# Fitting a Minibinder to a Flavin Reductase

The target, a flavin reductase family protein from Emcibacteraceae, posed a mixed chemical problem. Its site combined lysines and arginines, exposed backbone in glycine-rich loops, and nonpolar patches of alanine and tyrosine. A binder had to accommodate charge, hydrogen bonding and shape at once.

Target sequence: MMEKALAGAMRRYASSVSVVSCRDRDGNCYAVTATAVSSVSFDPPSMLVCLNRKTALADVLVKVEEFAINFLNSNQVAVSNDCAGGRKAGERVEAENWNMEGDGTPTLKGAQAVILCRRTENHTYGSHEIFIGDVVDVEIEEKVDPLIYLNGQYGTFSPFPAAE

Starting binder, 83 residues: SDYAKLEFDDDEAIFTVTIKKNGKEVIKKVKGEGKTIEEIQEEIKKIVKENISDEEKREKALEVFFYEMAQNIGEGSVPVNLN

The two are predicted to dock like this:
């Protein structure tokens, strides 16, 4: 009963959709869709991601130090689905949607924001690994138009109409 | 004891539903490749509906499965108790 109650509560929790990305030591790229993403502190600027330990990316990120958090644009549902199991882990990062040349961390083209992090800590809790990273670079898109996940559905943000 | 479990093979994009009842296991695979999250979830719903007759137990399993899928590309590796 507790698990169902928690799942019900979380269906009411609106989340910005992210894709976490990294590159392993052999040069292979990985990406996974995630909503368990949070800022931590500005002293230093830092981010948290919570990933299932059985994802290919979680296995890589315990070994490598650099990862990116890519906040999705409302028009990037296909990327979200691909990185949520619509593609095999090794096939998600590709040149059409990703900046992947060189040996750096792959980053998503057209994302709402890209936050490049250096992992400083990771902690196992149950089925998941909690990763904390210090922010090393940030790129943002001028127009704020995030992809939202709420009640098992993708959506967009629509603010209340402004008076005037 | 009785349980339902959702597992995800990230490398192969395969979701596996295991339903154990009365000492017997039913194992069904859902290929994720080329599908949306919604399409995958509909296939999982069908499997659960076909193999768990009790509505409350079905709802429990699906709520947990889909929460885990939404969190970070789920893999629900923790069995859901159906007892």
């Amino acid at each position: 009963m507790m698990e169902k109650a928690l799942a019900g509560a979380m269906r009411r929790y609106a989340s910005s959709v992210s894709v976490v990305s990294c590159r392993d030591r052999d040069g292979n790229c990985y990406a996974v869709t995630a909503t368990a993403v949070s800022s931590v502190s500005f002293d230093p600027p830092s981010m948290l991601v919570c990933l299932n330990r059985k994802t290919a990316l979680a296995d890589v990120l315990v070994k490598v130090e650099e990862f990116a958090i890519n906040f999705l644009n409302s028009n990037q549902v296909a990327v979200s689905n691909d990185c949520a199991g619509g593609r095999k882990a090794g096939e998600r990062v590709e040149a059409e949607n990703w900046n992947m040349e060189g040996d750096g961390t792959p980053t998503l083209k057209g994302a709402q924001a890209v936050i490049l992090c250096r992992r400083t800590e990771n902690h196992t809790y149950g089925s998941h690994e909690i990763f904390i990273g210090d922010v090393v670079d940030v790129e943002i898109e001028e127009k704020v138009d995030p992809l939202i996940y709420l009640n098992g559905q993708y959506g967009t943000f629509s603010p209340f109409p402004a008076a005037e | 004891s009785d349980y339902a479990k959702l597992e995800f093979d990230d490398d192969e994009a395969i979701f596996t539903v295991t339903i154990k009842k009365n000492g017997k296991e039913v194992i069904k695979k859902v290929k994720g490749e080329g599908k949306t999250i919604e399409e995958i979830q509909e296939e999982i719903k069908k499997i659960v509906k076909e193999n768990i007759s009790d509505e409350e137990k079905r709802e429990k399993a699906l709520e947990v499965f889909f929460y885990e899928m939404a969190q970070n590309i789920g893999e629900g590796s923790v069995p859901v108790n159906l007892n």

Nothing was assayed; all structures and effects on binding were computed. Each mutant was built from the best design so far, the current lead, and compared with it. All changes were in the binder.

## 1. A70I+E75F

A70, in the binder's second helix, packed against target Y149 and made a backbone hydrogen bond to target T35. E75, in the following loop, made one to target N52. For A70I+E75F, predicted affinity improved, and this mutant became the current lead.

Both new residues kept those contacts, although binder Q71 and N72 lost some of theirs. Isoleucine may have offered the tyrosine ring more nonpolar surface, but the two changes could not be credited separately.

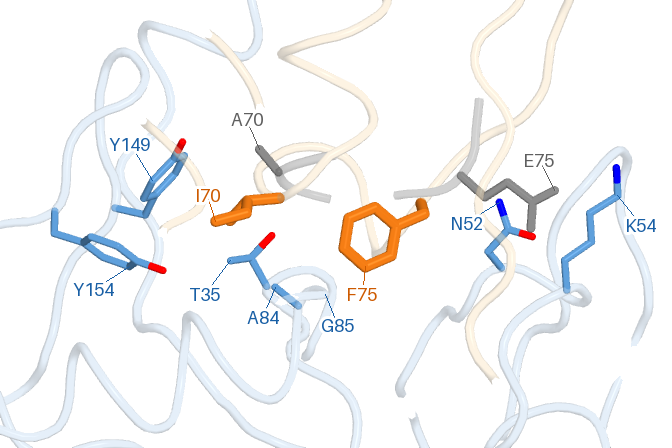
A70I+E75F near target T35, N52 and Y149, with old side chains gray, new ones orange and target residues blue. These views use one predicted model apiece and draw its polar contacts as dashes; some don't hold up in repeat predictions, and the text doesn't count them.

## 2. E7R+F15H+F75W

On the binder's strands, E7 formed a salt bridge with target K54 and F15 rested on target G85. F75 bonded to target N52 through its backbone. The mutant was predicted to bind worse and was dropped.

Neither R7 nor H15 held a steady contact, and W75 lay against target A84 instead. Losing all three original interactions probably outweighed that new packing.

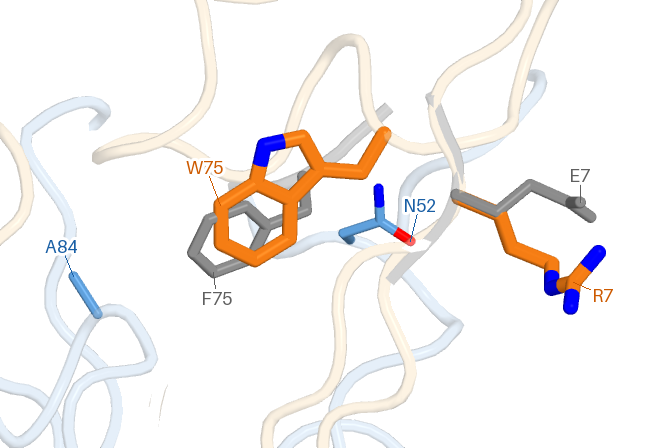
F75W and E7R with target N52 and A84, the old binder laid onto the new pose.

## 3. E12K+E33V+E63Y

Binder loop residues E12 and E33 both met target K88, through a salt bridge and packing respectively, and E33 also sat near the like-charged target E91. Helical E63 touched target K4. Computed affinity turned out about the same, so the lead stayed.

K12 lost the bridge, V33 kept its packing without the repulsion, and Y63 spread across target K4, A7, G8 and R11. Gains and losses may have cancelled.

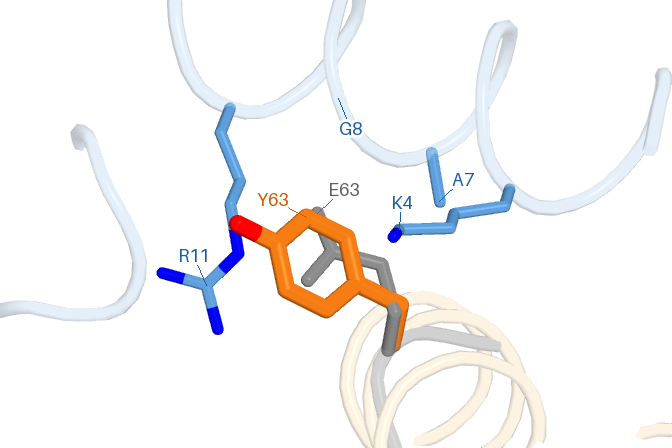
E63Y beside target K4, A7, G8 and R11.

## 4. E7N+F8M

In the binder's first strand, E7 paired with target K54 and F8 covered target G85. The mutant was expected to bind about as well as the current lead, and was not adopted.

N7 only grazed the lysine, suggesting that this salt bridge was dispensable. M8 still covered G85, where a flexible nonpolar chain apparently could replace a ring.

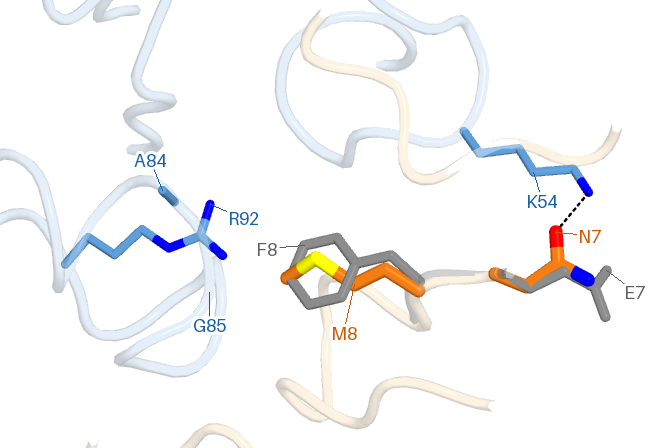
F8M and E7N near target K54, A84, G85 and R92.

## 5. D10E+A13Q+K60R

Binder D10, in a loop, packed on target T55 and A89, hydrogen-bonded to the backbones of A56 and A89, and formed a salt bridge with R92. A13, on the second strand, touched target K88, while helical K60 skimmed the target's N-terminus. Predicted affinity declined sharply.

E10 kept the bridge but lost the A89 bond, Q13 reached target R87, and R60 packed on target K4. Binder E12 and F15 lost their contacts with target K88 and G85. Longer side chains at 10 and 13 may have disturbed a close fit.

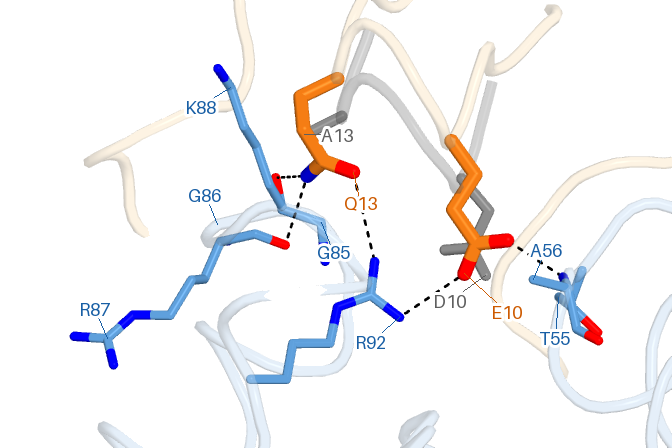
D10E and A13Q among target T55, A56, R87, K88 and R92.

## 6. E12D+Y67G

Binder E12 bridged to target K88, and Y67, in the second helix, lay on target A7 and M10. The prediction showed neither gain nor loss, leaving the lead in place.

D12 and G67 made only marginal contact. Neither the bridge nor the ring seemed essential, though the contacts did not explain why losing both cost so little.

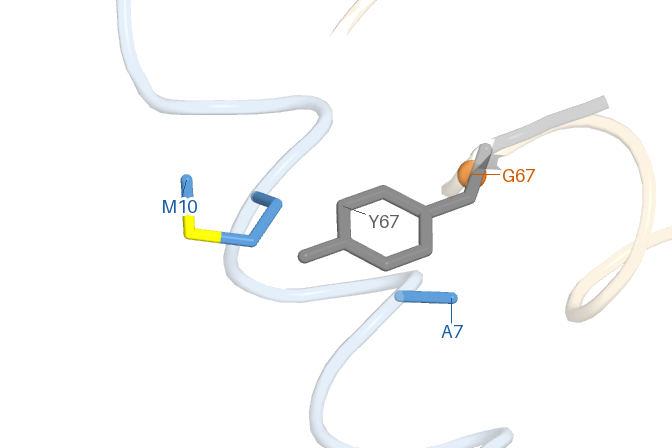
Y67G opposite target A7 and M10.

## 7. A13K+Y67F+Q71E

Binder A13 touched target K88, and Y67 covered target A7 and M10. Helical Q71 hydrogen-bonded with target Y13 and T35 and packed on Y149. Modelled affinity came out far lower.

The mutant could not be placed reliably on the target, so its contacts were unknown. A lysine beside target R87 and K88 could have caused crowding and repulsion, but Q71E was also a suspect.

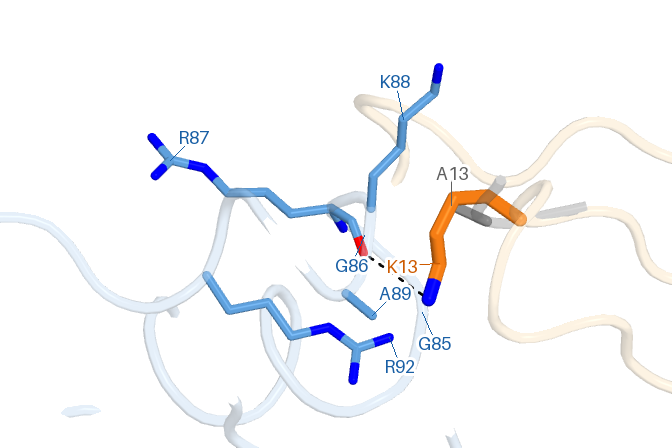
A13K near the target stretch from G85 to A89, and R92.

## 8. K60Y+I73S+S77D

Binder K60 skimmed target M1, E3 and K4. In the loop after the second helix, I73 brushed target T35, N52 and H128, and S77 hydrogen-bonded to target K54. The mutant was predicted to bind more tightly and became the current lead.

Y60 packed on target M1 and K4. S73 settled against target A34 and L51 and hydrogen-bonded to the backbones of C50 and N52, perhaps because its small polar side chain allowed a closer approach. D77 formed a salt bridge with target K54, while binder E7 lost its own. Any of the three could have contributed.

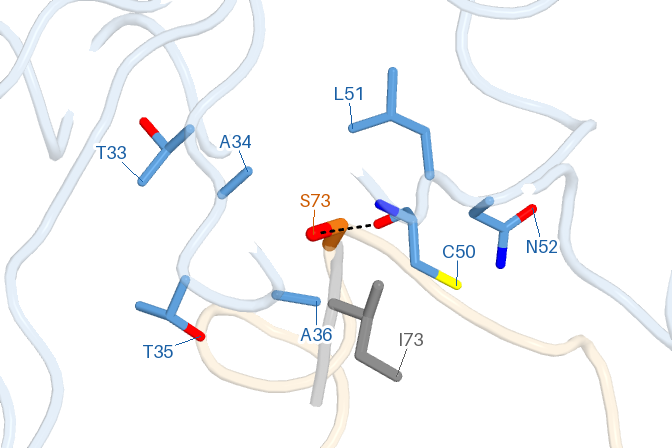
I73S beside target A34, C50, L51 and N52.

## 9. I70A+S73I+F75E

These changes restored three starting residues. Binder I70 had packed on target Y149, S73 had bonded to target C50 and N52, and F75 to N52. Predicted affinity declined, and the lead was retained.

A70 still touched Y149 and regained its bond to target T35, but I73 shifted to target T33 and A84, and E75 scarcely reached N52. Binder Q71 and N72 also lost hydrogen bonds. Y60 and D77 alone thus seemed insufficient to sustain the lead's fit.

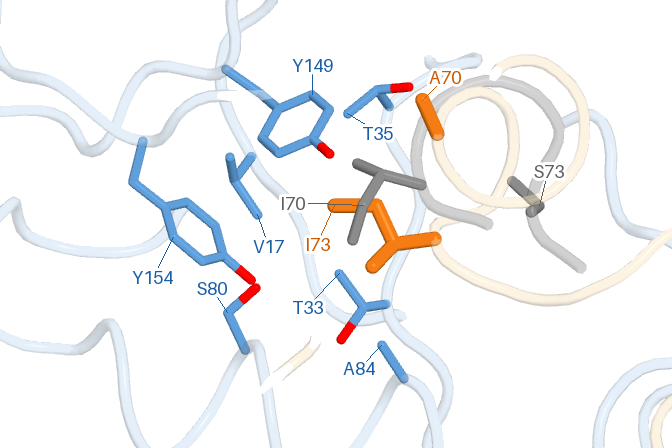
S73I and I70A near target T33, T35, A84 and Y149, the old binder laid onto the new pose.

## 10. A13L+Q41F+I70E

Binder A13 touched target K88. Q41, in the first helix, grazed target Y149, against which I70 packed. This mutant was discarded, being predicted to bind far worse.

L13 contacted target G85, R87 and K88, and F41 found no steady partner. E70 gained a salt bridge to target R11 and a hydrogen bond to Y149, but binder Q71 lost two hydrogen bonds and E12 its bridge. The new contacts may have come at the expense of neighbouring ones.

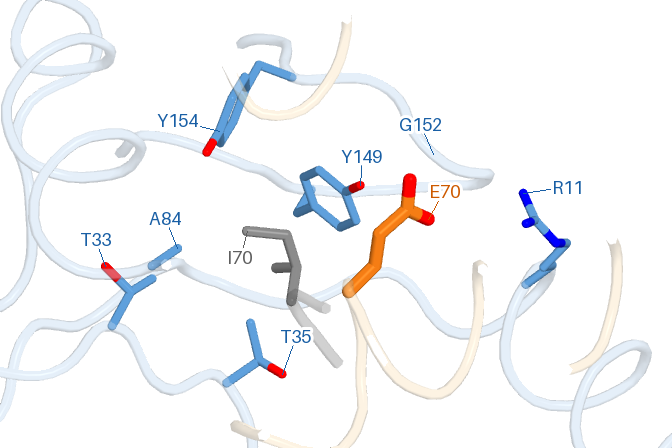
I70E with target R11, T35, Y149 and Y154.

## 11. F8H+N83Y

Binder F8 covered target G85, whereas the C-terminal N83 had no steady contact. Computed affinity turned out lower.

Y83 remained unengaged, H8 made only glancing contacts, and binder T36 lost its packing on target N81. Since methionine had been tolerated at 8, histidine's polarity was the likelier problem.

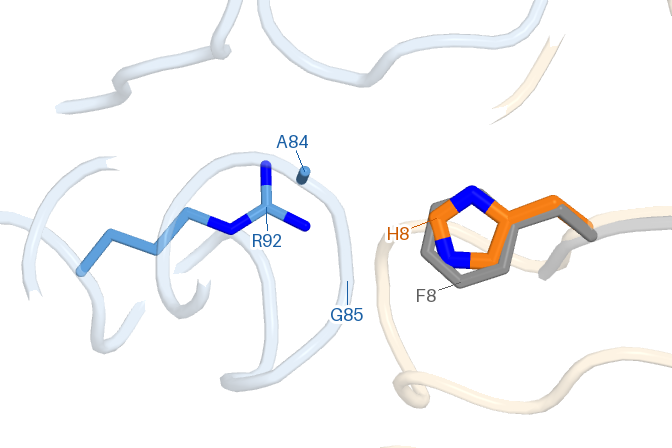
F8H near target A84, G85 and R92.

## 12. F8W+E33D+I70K

Binder F8 rested on target G85, E33 sat near target E91, and I70 packed on target Y149. The mutant was expected to bind less tightly than the current lead.

W8 kept its packing and D33 the unfavourable charge pairing. K70 hydrogen-bonded to target Y149 and G152, but binder S73 lost its hold on target A34, C50 and L51. As with glutamate, a long charged residue at 70 may have displaced nearby contacts.

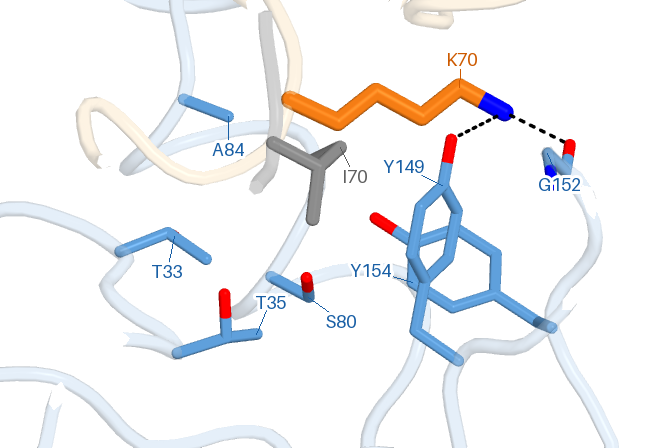
I70K near target Y149, G152 and Y154.

## 13. A13V+I37Y+N81Y

Binder A13 touched target K88. I37, in the first helix, packed on target N81 and A84 and made a backbone hydrogen bond to the former. The binder's own N81, in its tail, had no steady partner. Predicted affinity fell steeply.

V13 contacted target G85, R87 and K88, Y37 lost nearly all contact, and Y81 only brushed target M1. Binder E12 and T36 also disengaged, despite new packing by E63 and I70. Extra bulk at 13 or 37 probably spoiled the fit.

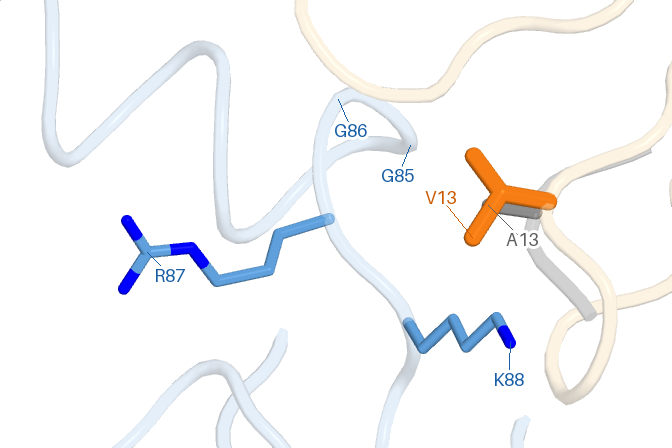
A13V against target G85, G86, R87 and K88.

## 14. E12F+N81E

Binder E12 paired with target K88, and binder N81 lacked a steady contact. The mutant was predicted to bind far worse and was set aside.

E81 stayed unengaged, while F12 packed on target V32, T55 and A84. Binder F8 moved from target G85 to N52, K54 and T55, and D10 lost its links to target A89 and R92. Lysine and aspartate had been tolerated at 12, so the ring probably did harm by drawing this loop into a different pose.

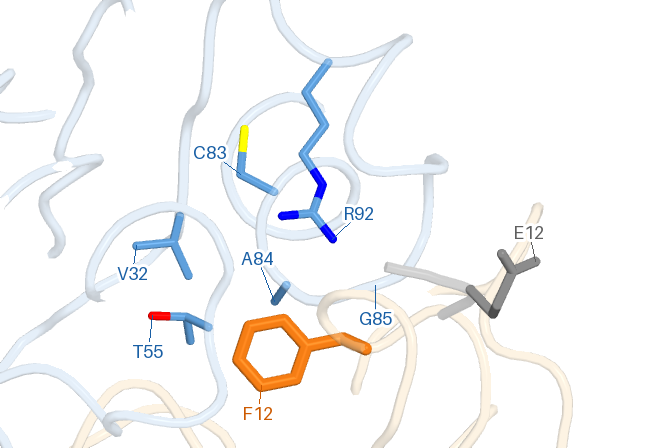
E12F near target V32, T55 and A84, the old binder laid onto the new pose.

## 15. D10H+D11H+F75L

Binder D10 engaged target T55, A56, A89 and R92, while D11 grazed target A56, K88 and A89. F75 made its backbone bond to target N52. Modelled affinity proved much lower.

H10 lost the A56 bond and exchanged the R92 salt bridge for a hydrogen bond. H11 and L75 kept their predecessors' contacts, but binder T36 lost its packing. Removing two carboxylates beside a basic target loop was a plausible cause.

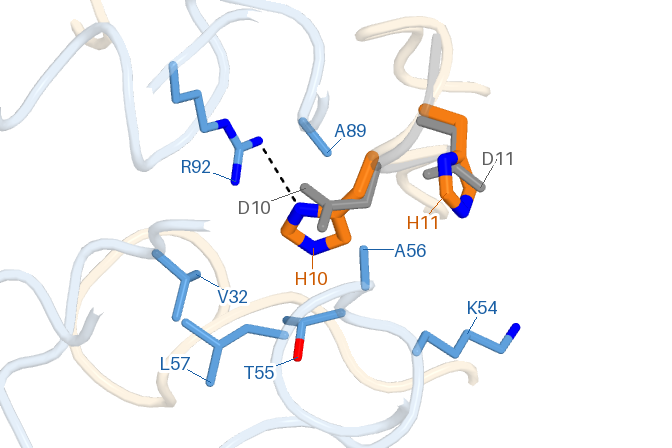
D10H and D11H near target T55, A56, A89 and R92.

## What this target wanted

The best design came from mutant 8 and carried K60Y+A70I+I73S+E75F+S77D. It had a confidently modelled interface and was predicted to bind better than the starting binder.

Final sequence: SDYAKLEFDDDEAIFTVTIKKNGKEVIKKVKGEGKTIEEIQEEIKKIVKENISDEEKREYALEVFFYEMIQNSGFGDVPVNLN

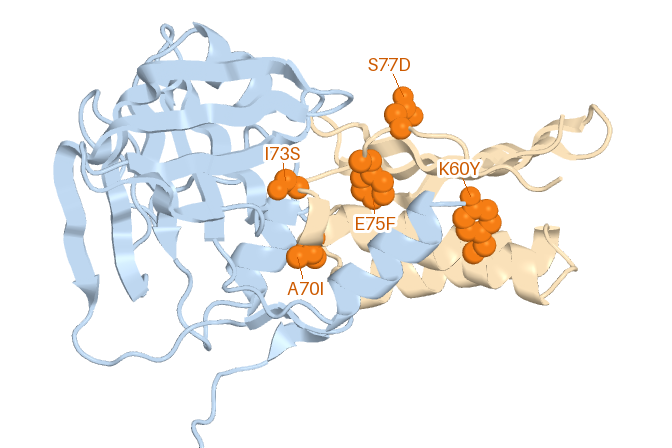
The final complex, with the target pale blue, the binder pale orange and the changed side chains as orange spheres.

The predictions favored two well-fitted regions, although combined changes left individual contributions uncertain. In the first, the binder met the target's surface around G85 to R92 with aspartate at 10, alanine at 13, nonpolar side chains at 8 and 15, and isoleucine at 37. In the second, isoleucine at 70 and glutamine at 71 met target Y149, serine at 73 bonded to the target backbone, phenylalanine at 75 lay by target N52, and aspartate at 77 paired with target K54. Tyrosine at 60 added packing at the target's N-terminus.

Binder positions 7, 63 and 67 appeared more forgiving. The predictions argued against replacing D10, enlarging A13, placing a bulky ring at 12 or 37, putting histidine at 8, or introducing charge at 70.